Q: What is the starting design, and how does it sit on its target?

The target is the bacterial UPF0102 protein H6739_17120: MPSARRRAAYRAGLDAEERVAEHLEAAGWRIIARRWRGGRGELDLIARDGSRLRFVEVKLRQPGDPVGLECVSGHKLRRLRSAAEAFLMGYDGPLREACLMVALVEPGPDGVAIHLLDDPD

The starting binder is a nanobody: QVQLQESGGGLVQPGGSLRLSCAASGSISSIDALGWYRQDPGKGRELVALIDSGGSTTYAGSVKGRFTISRDNAKNTVYLEMSSLKPEDTAVYYCNAFKSKSFNNLRFFWGQGTQVTVSS

The two are predicted to dock like this:
Amino acid sequence: MPSARRRAAYRAGLDAEERVAEHLEAAGWRIIARRWRGGRGELDLIARDGSRLRFVEVKLRQPGDPVGLECVSGHKLRRLRSAAEAFLMGYDGPLREACLMVALVEPGPDGVAIHLLDDPD
Amino acid sequence: QVQLQESGGGLVQPGGSLRLSCAASGSISSIDALGWYRQDPGKGRELVALIDSGGSTTYAGSVKGRFTISRDNAKNTVYLEMSSLKPEDTAVYYCNAFKSKSFNNLRFFWGQGTQVTVSS
Repeated sequence: MPSARRRAAYRAGLDAEERVAEHLEAAGWRIIARRWRGGRGELDLIARDGSRLRFVEVKLRQPGDPVGLECVSGHKLRRLRSAAEAFLMGYDGPLREACLMVALVEPGPDGVAIHLLDDPD
Repeated sequence: QVQLQESGGGLVQPGGSLRLSCAASGSISSIDALGWYRQDPGKGRELVALIDSGGSTTYAGSVKGRFTISRDNAKNTVYLEMSSLKPEDTAVYYCNAFKSKSFNNLRFFWGQGTQVTVSS
């Protein structure tokens, strides 16, 4: 069994994940999968808007934590891509574009702030 | 935004050959890889072949030795040369582009697809 500290961190991650899901839904995305496992990895959230998909890694930021870029190593990135490819092998919906991104969750005075780490072209 | 336009699909007899082309346009300066997926009705998309910016290639086992992917960087075009075609190669073929601005943001794009039909 995981330690009490590990179990508390797991539950905090689930809370952050739900807040990100709510954020995406408010922006018009439909959550079609959560904690989806495939290939050599796991995707926290998968959301759809028409022919667009988002594969979202949720990161809960703590005071003093490194910025989110350091939390997605080359090894992690390969596992996330592998999971996305495995998901796509079973996906028969419309698809013109997909994005694998990080959603950063920061606790603040008025609740949590959600930052989608999008990269404008 | 990357736009992808496929061409070259059609009907071919078993054992025949076909060449698919895909032109990429739009925000293409940072494309890391170009490739091809294919899809049977009612199923998901299967990676067929991929070529990265350094020229390294990856093929699905079912097409290795029969298909060749190449790219023309000056034209931002990727090609799939298909030979020894079999009925099981029948599918819609989608051009795919993969780009990354950072390791926290990966984007995948697909075209509209081109039908390849292999039958007697």

A: All structures and binding effects here are computational predictions, with no experimental measurements behind them. Numbering is sequential along each chain, not by an antibody scheme.

The binder's CDR3 loop runs along a target strand, with Asn104, Leu106 and Phe108 making backbone hydrogen bonds to the target's Val102, Leu100 and Ala98. From the binder's framework, Trp110 lies against the target's Leu88 and Leu95 through Ala98, while Gly44 and Arg45 bond to the backbone of a target helix.

Q: True or false: in the first trial, the replacement Phe108→Leu is predicted to cost the binder some binding.

A: True, and the loss is large. The binder's Phe108 rests against the target's Arg81 and Ala98, bridging helix and strand. With leucine, no reliable bound arrangement emerges, which suggests that a smaller aliphatic side chain cannot stand in for the ring.

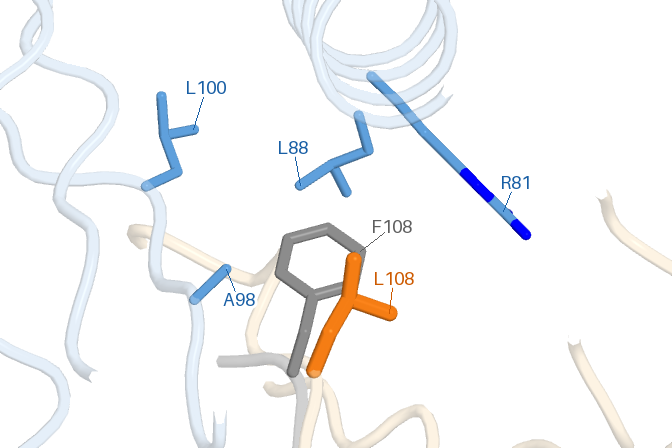
Phe108→Leu near target Arg81 and Ala98, with the old side chain gray, the new one orange and target residues blue. Only one of the repeated predictions is pictured each time, with dashes for its possible hydrogen bonds; some don't hold up in repeat predictions, and the text doesn't count them.

Q: Does predicted binding survive Phe103→Tyr intact?

A: No, it weakens. The binder's ring shifts from the target's Glu70 to Cys71. Binder Phe108 gains contact with target Glu85, but binder Asn105 loses its hydrogen bond to the backbone of target Leu117, which may contribute to the decline.

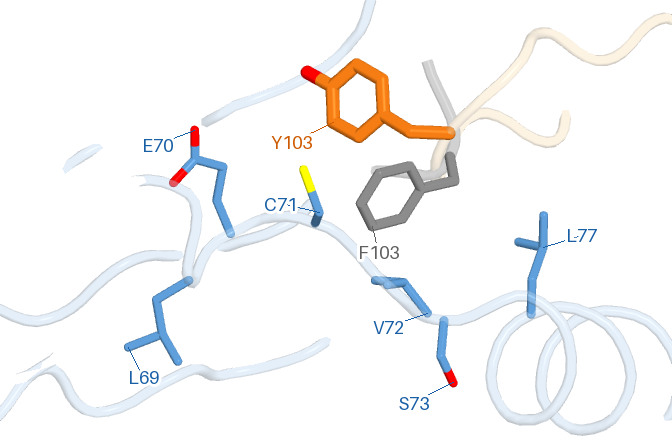
Phe103→Tyr near target Glu70 and Cys71.

Q: Say whether Phe108→Val raises predicted binding.

A: It doesn't; it lowers it sharply. As with leucine, the complex cannot be modelled with confidence. Valine suits strands, but is probably too short to span the gap between the target's Ala98 and Arg81.

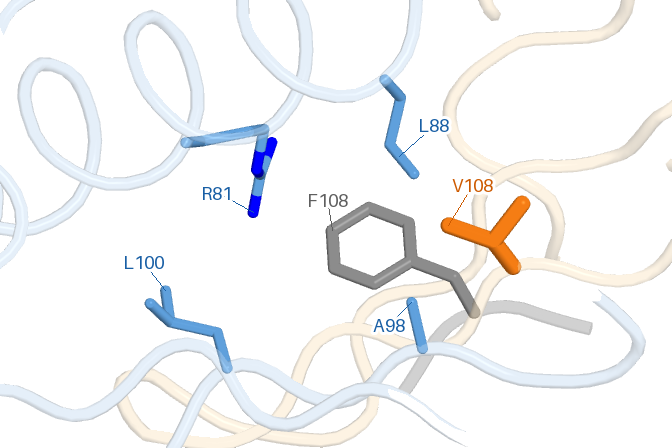
Phe108→Val near target Arg81 and Ala98.

Q: After Asn104→Tyr, does predicted binding go down?

A: No, it goes up instead, and this becomes the running best. The binder's residue 104 gives up its backbone hydrogen bond to target Val102, but still touches that residue and now reaches Leu69. Binder Phe103 also meets target Leu77. A broad ring plausibly covers these hydrophobic residues better than a small polar amide.

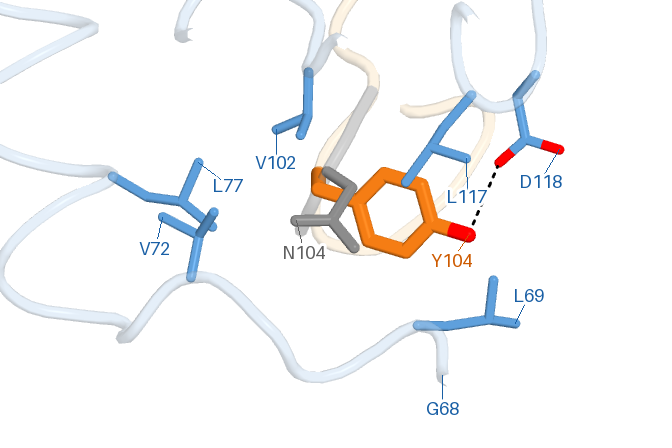
Asn104→Tyr near target Leu69 and Val102.

Q: True or false: Tyr104→Met is expected to cost the running best some binding.

A: True, binding is lost, so tyrosine stays. Methionine trades the target's Leu69 and Val102 for Cys71 and Leu117, and binder Arg107 parts from target Pro120. In this setting, the flexible chain seems to find a less useful resting place than the ring.

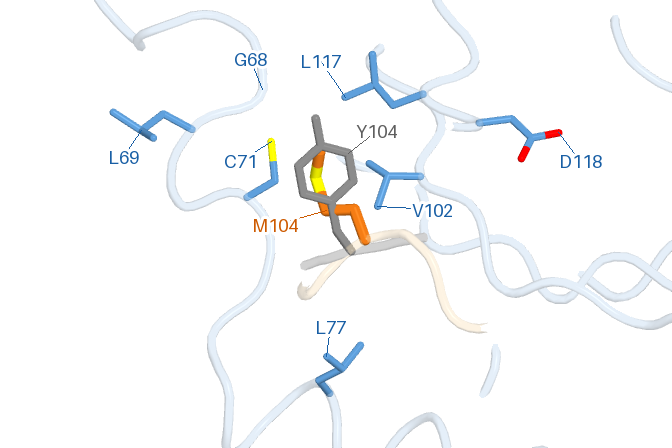
Tyr104→Met near target Leu69, Cys71, Val102 and Leu117.

Q: Does modelled binding survive Phe108→Trp intact?

A: Yes, and it improves, so Trp108 joins Tyr104 in the running best. In the Tyr104 design, the binder's Phe108 touches only target Ala98. Tryptophan keeps that contact and its backbone bond, and adds the target's strand residues Phe55 and Leu100 and helix residues Ala84, Glu85 and Leu88. The larger ring appears to fill a mostly hydrophobic pocket between helix and sheet.

Binder Arg107 also gains a hydrogen bond to the backbone of target Asp118. The improvement comes even though binder Gly44 and Arg45 lose their backbone bonds to the helix and binder Lys101 leaves Asp118.

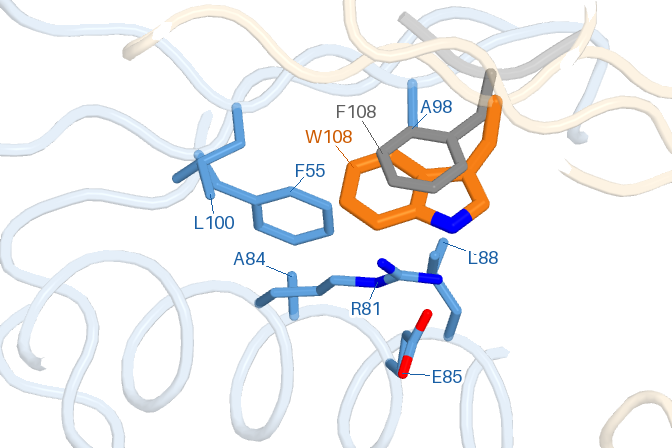
Phe108→Trp among target Phe55, Ala84, Glu85, Leu88, Ala98 and Leu100.

Q: Say whether Tyr104→Met raises predicted binding with Trp108 in place.

A: It doesn't; binding is about flat, and tyrosine stays. The binder's Tyr104 now lies against target Leu117 and Asp118. Methionine instead meets the target's Glu57, Leu69, Val72, Leu77, Leu80 and Val102, while binder Phe103 gains Leu69. This largely hydrophobic patch may compensate for the lost contacts. The same replacement hurts alongside Phe108, so its effect depends on its surroundings.

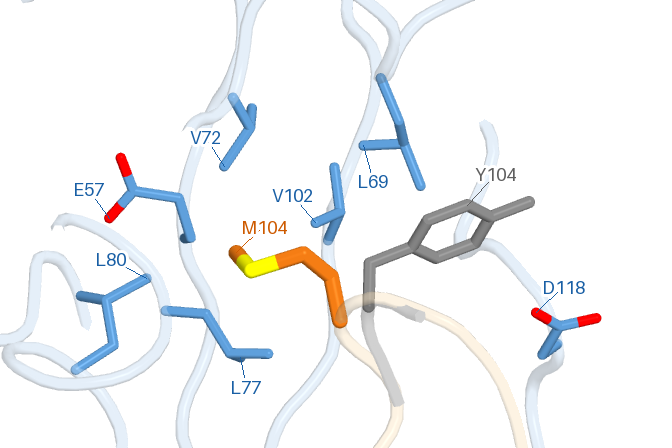
Tyr104→Met near target Leu69, Val72, Leu77, Leu80 and Val102.

Q: After Leu106→Trp, does computed binding go down?

A: Yes, it goes down, and leucine stays. Tryptophan keeps leucine's contacts with target Arg81 and Leu100, including the backbone bond, and adds Leu77. However, binder Trp108 loses touch with target Ala84 and Glu85. Residues two apart on a strand point the same way, so the added bulk may crowd Trp108.

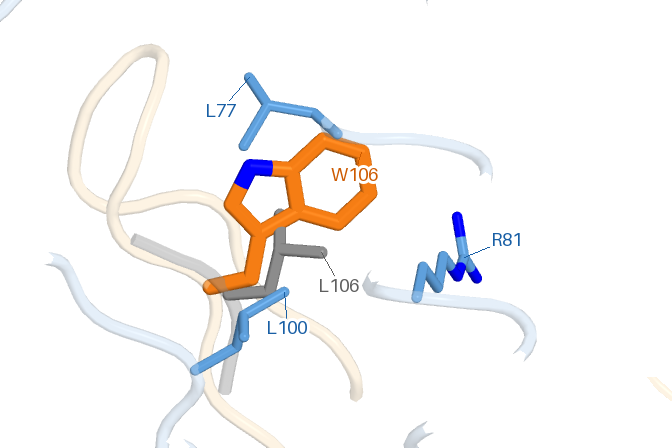
Leu106→Trp near target Leu77, Arg81 and Leu100.

Q: True or false: Asn105→Arg is predicted to cost some binding.

A: True, binding is lost. The binder's Asn105 hydrogen-bonds to the backbone of target Leu117 and Asp118. Arginine keeps the Asp118 bond and touches Cys99, but drops the Leu117 bond. Binder Arg107 moves from target Asp118 and Pro120 to Cys99 and a salt bridge with Glu97, and binder Tyr104 gains target Val72. The short amide apparently fits this stretch of backbone better.

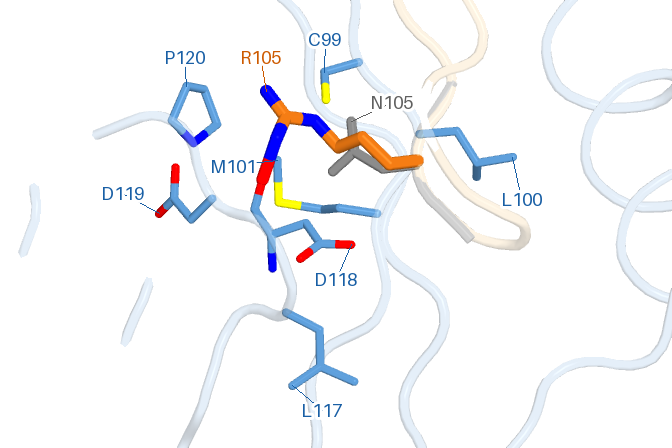
Asn105→Arg near target Cys99, Leu117 and Asp118.

Q: Does predicted binding survive Phe98→Gly intact?

A: No, it weakens. The binder's Phe98 lies against target Arg81, whereas glycine makes no lasting contact. Binder Arg107 also exchanges its bond to target Asp118 for contact with Cys99. Aromatic rings pair well with arginine, and glycine may also loosen the base of CDR3.

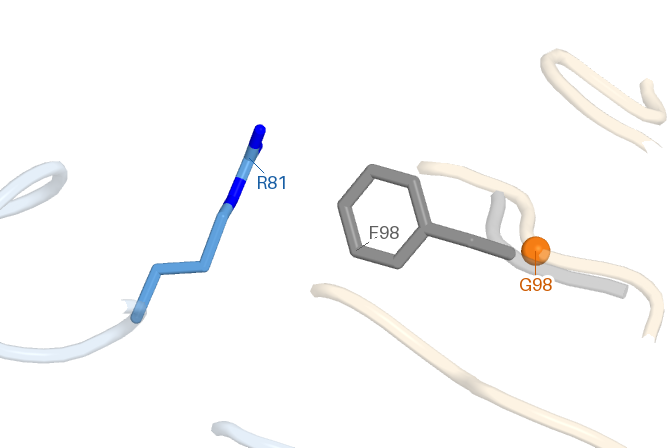
Phe98→Gly beside target Arg81.

Q: Say whether Phe103→Leu raises modelled binding.

A: It doesn't; binding is about flat, and the running best stands. The binder's Phe103 sits against target Ser73 and Gly74, while leucine only grazes Leu77, and binder Tyr104 loses target Leu117. Those contacts seem to contribute little.

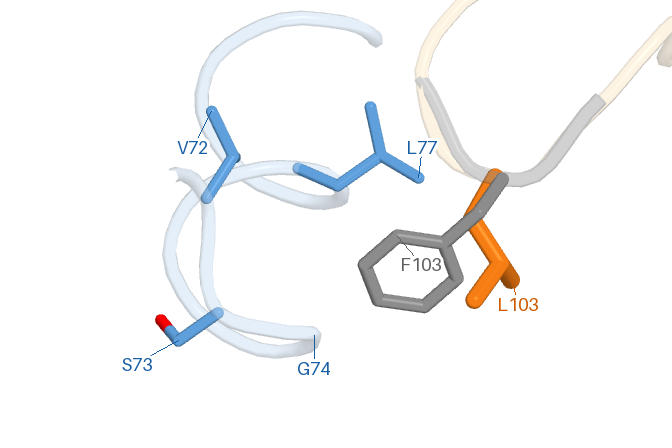
Phe103→Leu near target Ser73, Gly74 and Leu77.

Q: After Trp108→Asn, does predicted binding go down?

A: Yes, it goes down steeply, and no trustworthy bound structure emerges. A small polar side chain presumably cannot fill the space that tryptophan occupies among the target's Phe55, Ala84, Leu88 and Leu100.

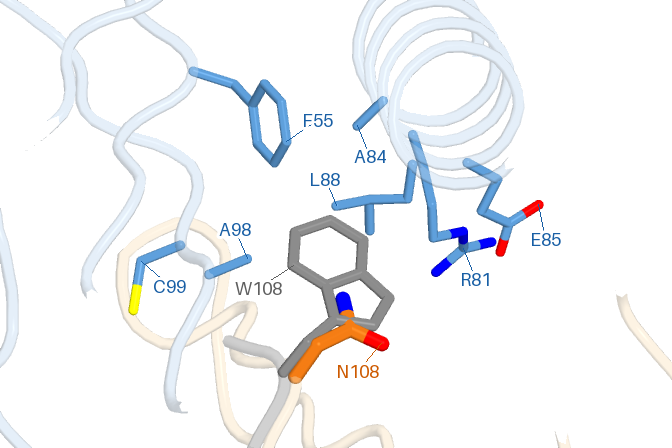
Trp108→Asn near target Phe55, Ala84, Leu88 and Ala98.

Q: True or false: Trp108→Ile is expected to cost some binding.

A: True, a great deal is lost. Isoleucine keeps the backbone bond to target Ala98 but none of tryptophan's side-chain contacts. Binder Arg107 swaps its bond to target Asp118 for a salt bridge with Glu97. Together with leucine and valine, this suggests that hydrophobicity is not enough without the size and shape of an aromatic ring.

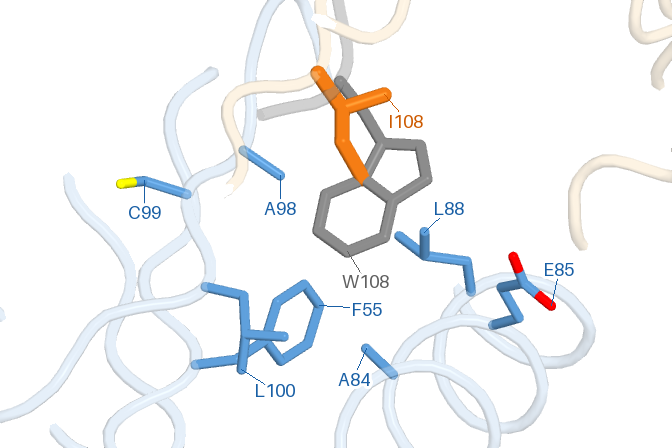
Trp108→Ile near target Phe55, Leu88, Ala98 and Leu100.

Q: Does computed binding survive Phe103→Asn intact?

A: Yes, essentially intact, though phenylalanine stays. Asparagine leaves the target's Ser73 and Gly74 and merely brushes Val72 and Leu77. Tolerance of a small polar residue suggests that this binder position is peripheral.

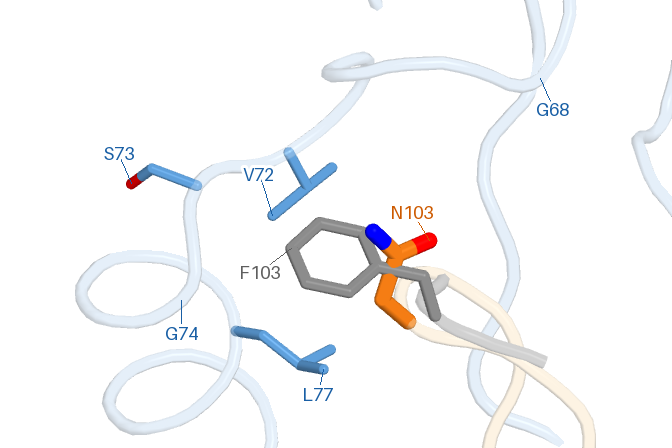
Phe103→Asn near target Val72, Ser73, Gly74 and Leu77.

Q: Say whether Phe103→Tyr raises predicted binding in the running best.

A: It doesn't; binding is about flat, so it is not carried forward. The ring moves from target Ser73 and Gly74 to Leu69 and Leu77. Unlike in the starting design, binder Asn105 keeps its bond to target Leu117, which may explain why the replacement is tolerated here.

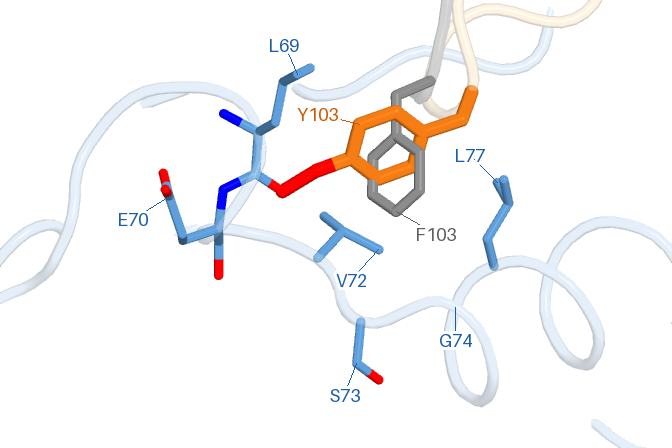
Phe103→Tyr near target Leu69, Ser73, Gly74 and Leu77.

Q: After Phe103→Met, does modelled binding go down?

A: No, it stays about level, and the running best is unchanged. Methionine gives up target Ser73 and Gly74 for glancing contact with Val72 and Leu77, while binder Tyr104 gains target Val102. Again, little seems to depend on the side chain at 103.

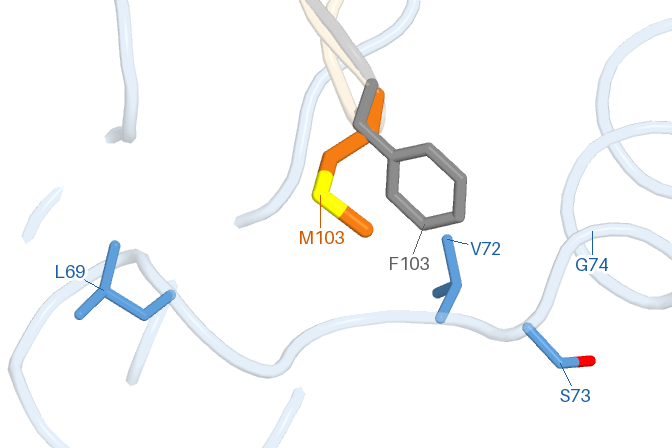
Phe103→Met near target Val72, Ser73 and Gly74.

Q: Which design is best overall?

A: The one carrying Asn104→Tyr and Phe108→Trp. It is predicted to bind far better than the start, with a confidently modelled interface.

Its sequence is: QVQLQESGGGLVQPGGSLRLSCAASGSISSIDALGWYRQDPGKGRELVALIDSGGSTTYAGSVKGRFTISRDNAKNTVYLEMSSLKPEDTAVYYCNAFKSKSFYNLRWFWGQGTQVTVSS

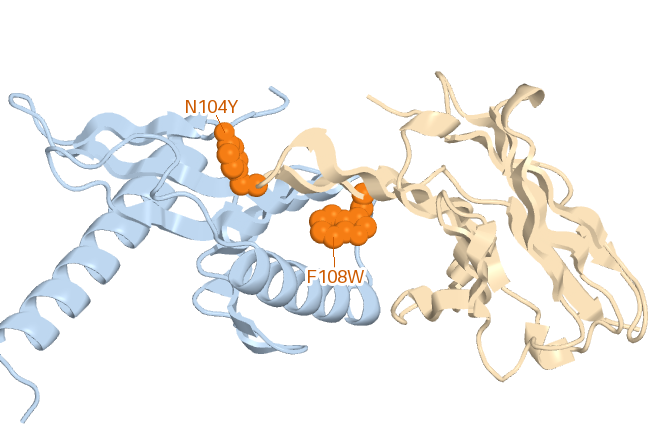
The final complex, with the target pale blue, the binder pale orange and the changed side chains as orange spheres.

Q: What does this target want from a binder?

A: The predictions favor a CDR3 paired with the target's strand at Ala98 and Leu100, with a large aromatic at binder position 108 between helix and sheet. Tryptophan does best there, ahead of phenylalanine. Binder Trp110 and Arg45 extend the interface around target Leu95, although no trial tests them.

Elsewhere on the binder, the predictions favor tyrosine at 104, matched by methionine only alongside Trp108. They prefer asparagine at 105 for the target's Leu117 and Asp118 backbone, a moderately sized leucine at 106, and phenylalanine at 98 against target Arg81. Position 103 accepts varied side chains once Tyr104 and Trp108 are present.

The replacements to avoid, by these predictions, are tryptophan at 106, arginine at 105, glycine at 98 and, above all, smaller aliphatic or polar side chains at 108.